Side-chain replacements in a minibinder against a DUF177 protein

A loop methionine, lying just beyond a helix that displays both leucines and charged residues, marked the site examined on a bacterial DUF177 domain-containing protein. All structures and outcomes described here were computed, and none was confirmed by experiment.

Target sequence: MTKKTKEFRNTVLVEDIPEYGLHLIFEDMPGLLSGIEECRILGPVKGEVFLHRVDGDVHLKGKIAALIVLKCDRCLEEYNNKIDASFFYEFVPGQLTDKEKEITLGSKDMEVSFYSGAKIQIGEIFREQILLQIPMRHVCSEDCKGICPGCGAELNREKCRCRKATLENPFSVLKKLHEAAK

Starting minibinder, 93 residues: QPLRDSELLERHEIRDPNRTLIKIQHRAPSGDIIEVQVALRKDGSLYLRIFINGEEPVRRINLLGRSNRVTVDVEDYTVTVLVKDKKVLVREQ

The two are predicted to dock like this:
Amino acid sequence: MTKKTKEFRNTVLVEDIPEYGLHLIFEDMPGLLSGIEECRILGPVKGEVFLHRVDGDVHLKGKIAALIVLKCDRCLEEYNNKIDASFFYEFVPGQLTDKEKEITLGSKDMEVSFYSGAKIQIGEIFREQILLQIPMRHVCSEDCKGICPGCGAELNREKCRCRKATLENPFSVLKKLHEAAK
Amino acid sequence: QPLRDSELLERHEIRDPNRTLIKIQHRAPSGDIIEVQVALRKDGSLYLRIFINGEEPVRRINLLGRSNRVTVDVEDYTVTVLVKDKKVLVREQ
């Protein structure tokens, strides 16, 4: 049985954006992380966008908030990661091209998004932004002690089961045993 | 391959049906941490954000085209991001 992920879709026609702007608020946006194995959503994904037209272009300001569950790369325990991000898109009419293009931007250049067509797909924007907010490193805490490579102890919760203040690494133990067996 | 004046710290790539997302983190010779976020969309458009030490010195950049070179001037140096054939290279001078 295919568990159909209810894809969050919301498409805005540019011509339907009022002169005073369009404000959309979403209490829960399901399915934004569908197909992503490294994390899962915990609770609702909230979103907000404000769109307005500027001289033929469309400006979009948005916010996204979510709680996701990640697996710590150091201790392998699951932990919660809060996503709370703002983003901005400027949509201008443009033409897709296969040619290489070089652009130099100064510190005062505006953010620009080119698109073809008269539609802005809000769901794709939110999916794009939530995916970008997944951290590159999954650590439950900057102070995470991780897993002992020798015994597998989860050092945030228990003491290392490897004995001895005198051991620096496994090779030190083997070297000492070899020398003692004269 | 471009001359590397910075040290690659992390690279993370996520692919989905409509885009390839790439996040790259570099350490500049100055010690600054540069993070570049890219969405290369299936329709050929490009989304780009650059962070320096967690702050965004340049507003978000969205481009059309499958191969782009974007140069961003920061106060003391220049960051060049080359996007070509789903590859992202970052260089600073």

In the starting model, the binder's first three strands covered that methionine, M136, and the target helix spanning E124 to Q133. Each trial modified the best design so far, called the template.

Trial 1. Q37K+R69L replaced a strand 3 glutamine that grazed target L132 and a strand 6 arginine with no steady partner. The variant was predicted to engage the target far less strongly than the template did. No reliable pose emerged, so neither replacement could be singled out.

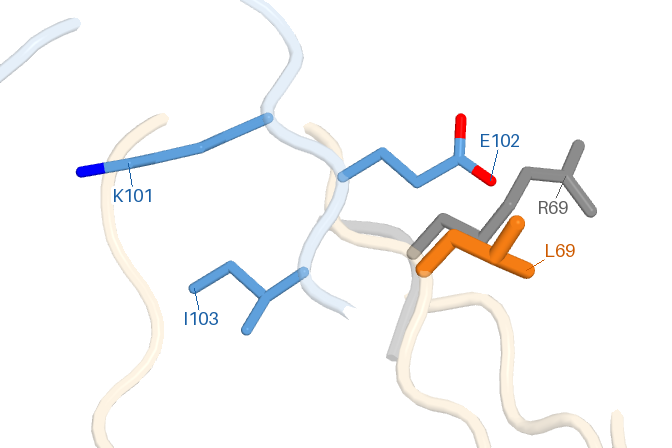
R69L, laid onto the template's pose near target K101, E102 and I103, with the old side chain gray, the new one orange and target residues blue. Dashes in these pictures mark polar contacts in a single prediction; the text counts only contacts that most of the models share.

Trial 2. R19N+R59S removed two binder arginines: R19 on strand 2 formed salt bridges with target E124 and E128, and loop residue R59 rested on target M110. The pair left the predicted hold looser than the template's. Binder N19 made no steady contact, nearby D16 and N18 lost contacts with the helix, and S59 only brushed target L105 and D109. Lost charge pairing, lost packing or both may have been responsible.

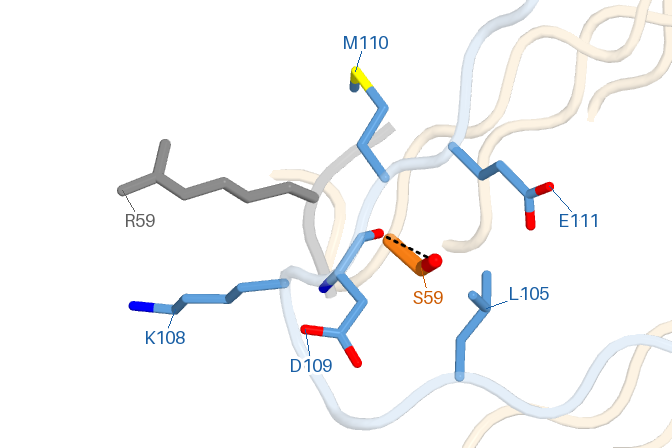
R59S near target L105, D109 and M110.

Trial 3. R19N+T71I removed the same salt bridges and replaced a strand 6 threonine that lacked a steady partner. Once both were introduced, the modelled interaction persisted at about the template's strength, and the template was retained. Binder N19 was again idle, but in a shifted pose I71 packed against target E102 and T104 and formed backbone hydrogen bonds with I103 and L105. These contacts may have offset a loss at position 19, or that loss may have been small.

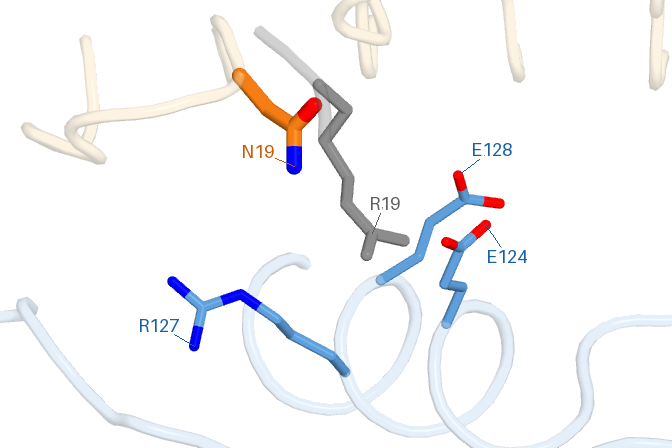
R19N near target E124, R127 and E128.

Trial 4. I61K put a charge on strand 5, where isoleucine lay against target L105. With it applied, predicted binding was roughly maintained, and the template stayed. The lysine still reached L105 and added a hydrogen bond to the target's M110 backbone, suggesting that its aliphatic stem could stand in for isoleucine.

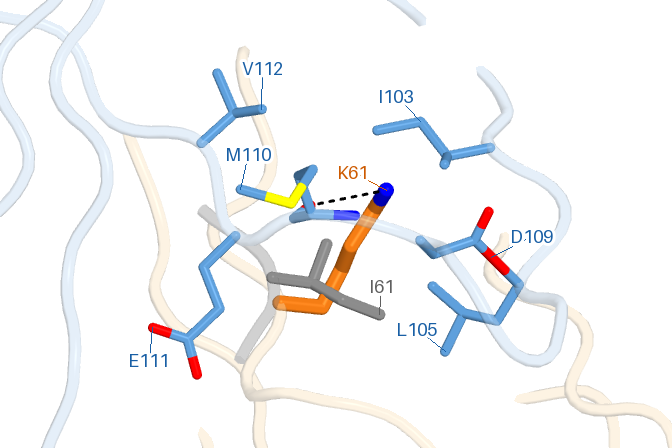
I61K near target I103, L105 and M110.

Trial 5. E10Y+R66E replaced a strand 1 glutamate, which contacted target M136 and paired with R137, and a loop arginine without steady contacts. This variant was predicted to engage the target less strongly than the template did. Binder Y10 kept only the M136 contact, while E66 paired with target K101. The new salt bridge perhaps failed to repay the loss of the old one, although the replacements were not tested separately.

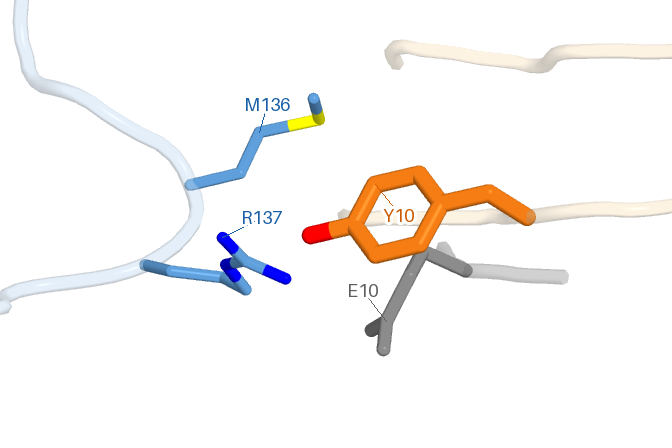
E10Y near target M136 and R137.

Trial 6. D16F replaced the strand 1 aspartate that formed a salt bridge with target R127. It left the computed hold far looser than the template's, and the binder could not be placed with confidence. A bulky, uncharged ring presumably suited this charged part of the helix much less than a short acid did.

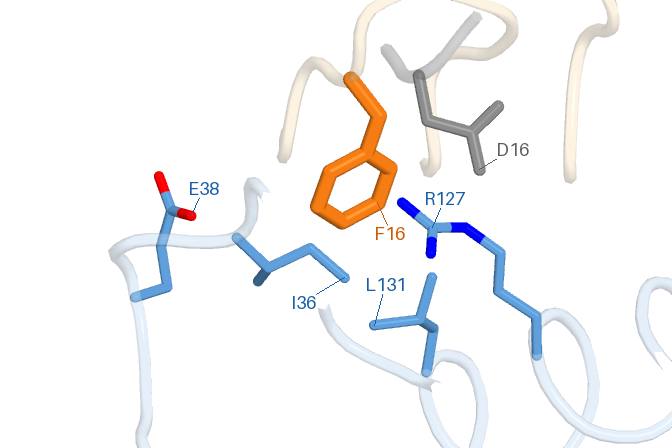
D16F near target I36, E38, R127 and L131.

Trial 7. E35L altered a strand 3 glutamate at the fringe of target M136. Once it was introduced, the predicted interaction strengthened, and the variant became the template. The leucine also scarcely reached M136, but the pose shifted and binder D16 gained packing against target L131. Removing a charge beside a nonpolar patch may have helped, though the direct contacts did not explain the gain.

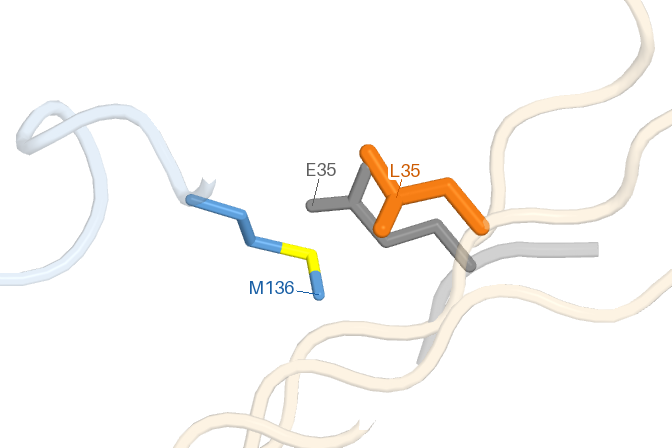
E35L near target M136.

Trial 8. D16P+L35E+Y47G restored the glutamate near target M136 and replaced two other binder residues: D16, which contacted target R127 and L131, and Y47 on strand 4, which lay against target Y89 and L132. With these applied, predicted binding was greatly reduced relative to the template, and no dependable pose remained. Proline and glycine both tend to destabilize strands, and here they also removed contacting side chains, but each replacement's share was unknown.

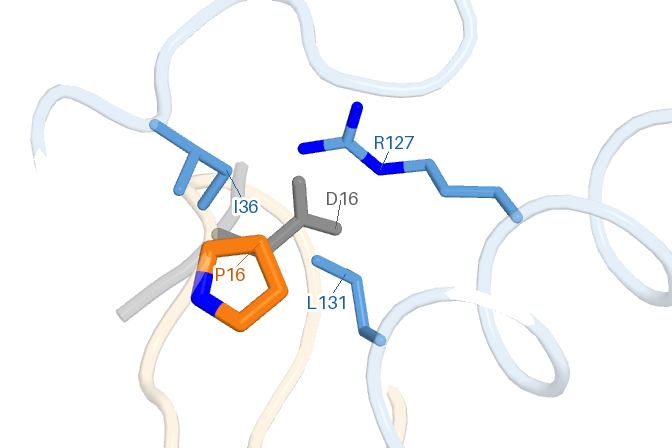
D16P near target I36, R127 and L131.

Trial 9. A39Y+V70F enlarged a strand 3 alanine that sat against target E128 and a strand 6 valine that skimmed target I103. The variant was expected to engage the target far less strongly than the template did. Its placement was uncertain. Tyrosine may have crowded the helix, though the phenylalanine could also have contributed.

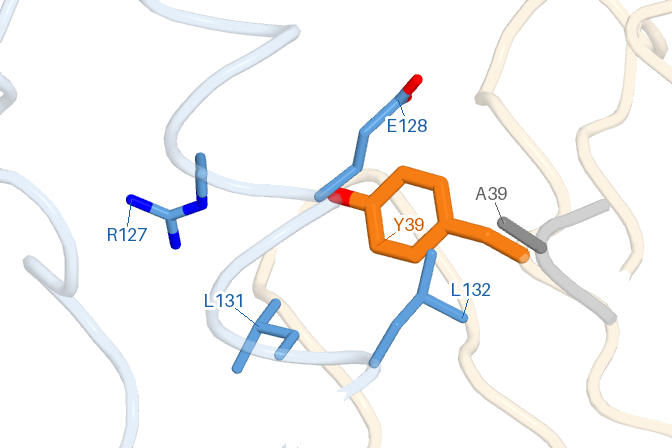
A39Y near target R127, E128, L131 and L132.

Trial 10. R11L+D16F+A39R replaced a strand 1 arginine in slight contact with target M136, the aspartate paired with target R127, and the alanine against target E128. Together they left the predicted hold far looser than the template's, with no credible pose. D16F had been damaging alone and may have sufficed here, so little could be inferred about the other two.

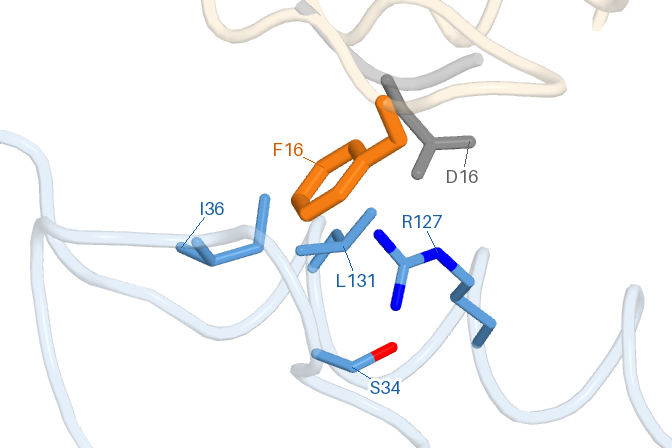
D16F, laid onto the template's pose near target I36, R127 and L131.

Trial 11. L21I+I24T changed strand 2, where binder L21 lay against target L131 and L132 and binder I24 only just reached target M136. Once the pair was introduced, the modelled interaction strengthened, and both replacements entered the template. The contacts were unchanged and gave no explanation. Isoleucine's preference for strands may have steadied the sheet, but its effect was not separated from the threonine's.

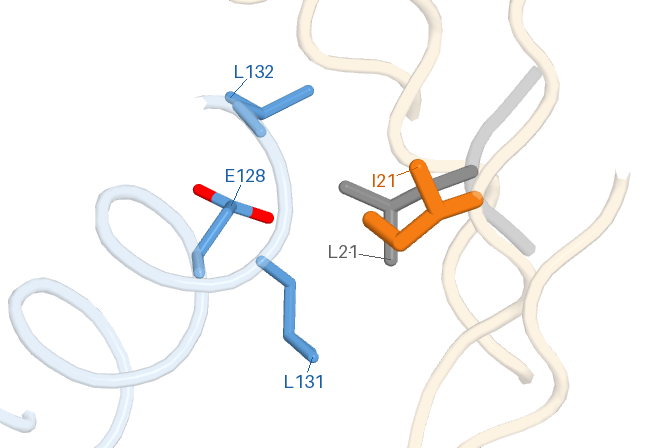
L21I near target E128, L131 and L132.

Trial 12. K23G removed a strand 2 side chain that hydrogen-bonded to the target backbone at L131, L132 and I134 and leaned on L132 and M136. With it applied, predicted binding was about maintained, and the template kept its lysine. Glycine hardly touched M136, but binder Q37 now bonded to the backbone of target L132, which may have compensated along with new contacts elsewhere.

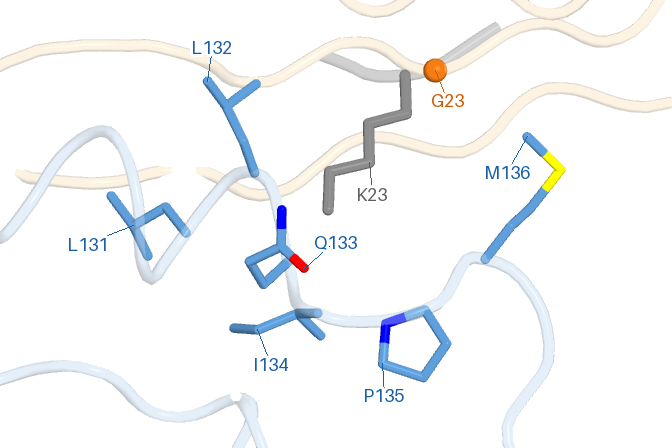
K23G near target L131, L132, I134 and M136.

Trial 13. D73F replaced a strand 6 aspartate in marginal contact with target T104 and L105. The variant was predicted to engage the target less strongly than the template did. The ring found no steady partner, the pose shifted, and binder E10 lost its salt bridge to target R137. This and other losses apparently outweighed new hydrogen bonds to target Q129.

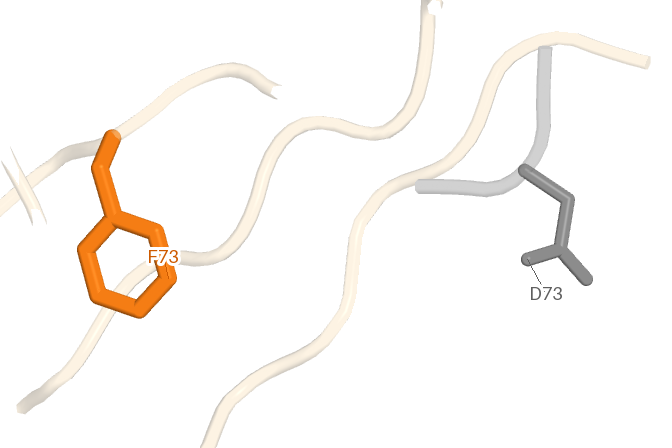
D73F, with the old binder laid onto the new pose and no target residue close enough to draw.

Trial 14. H12Y+R60P+L64D replaced a strand 1 histidine that touched target M136 and bonded to its backbone, a loop arginine paired with target E111, and a loop leucine against target F114. The three left the predicted hold tighter and were carried into the template. In a shifted pose, binder Y12 covered target I134 and M136 and hydrogen-bonded to H138, while binder P60 and D64 met target F88 and Q95, respectively. Binder Y47 and R49 gained bonds to the target backbone at F88 and S86. Wider coverage of the methionine loop and closer engagement of the target strand were both plausible causes, with no single replacement isolated.

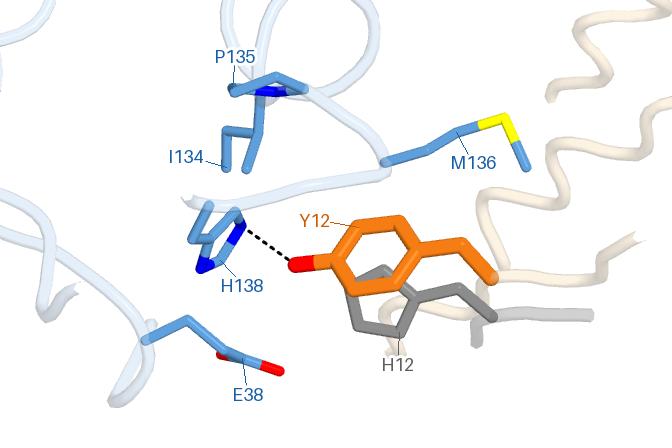
H12Y near target I134, M136 and H138.

Trial 15. E10R+I14L changed two strand 1 residues, the glutamate paired with target R137 and an isoleucine resting on target I134. With both applied, predicted binding fell far below the template's, and no trustworthy pose was obtained. Repulsion between binder R10 and target R137 was a likely cause, consistent with trial 5, although I14L may have added to it.

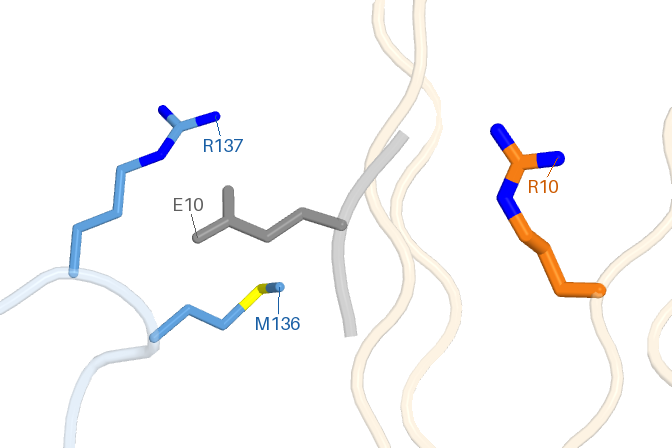
E10R, laid onto the template's pose near target M136 and R137.

The best design was that of trial 14, carrying H12Y+L21I+I24T+E35L+R60P+L64D. Its interface was confidently modelled, and its predicted binding was far better than that of the start.

Final sequence: QPLRDSELLERYEIRDPNRTIIKTQHRAPSGDIILVQVALRKDGSLYLRIFINGEEPVRPINLDGRSNRVTVDVEDYTVTVLVKDKKVLVREQ

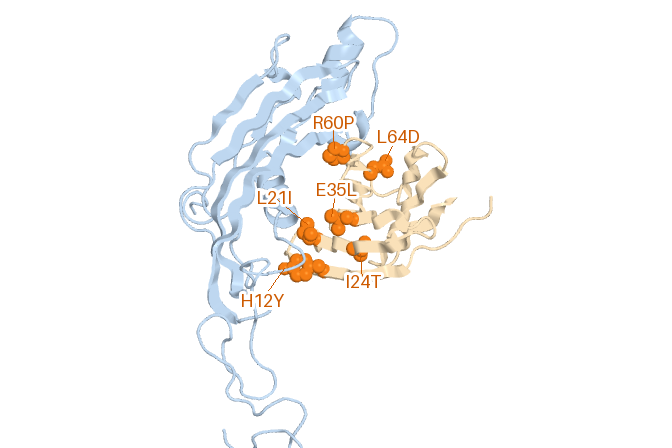
The final complex, with the target pale blue, the binder pale orange and side chains that differ from the start as orange spheres.

Overall, the predictions favored a largely nonpolar center flanked by complementary charges. In the center, binder Y12, I14 and I21 covered target L131, L132, I134 and M136, with leucine preferred to glutamate at nearby binder position 35. Binder Y47 spanned target Y89 and L132, and binder P60 rested on target F88. Among the charges, the clearest preference was for aspartate at binder position 16, facing target R127, followed by glutamate at position 10, facing R137. Binder R19 and R41 paired with the helix's glutamates, though the need for them was less certain, and the side chain of binder K23 appeared dispensable. The predictions disfavored phenylalanine at binder positions 16 and 73 and, on the evidence of combined replacements only, loss of the acid at 10, bulky residues at 39 and removal of the ring at 47.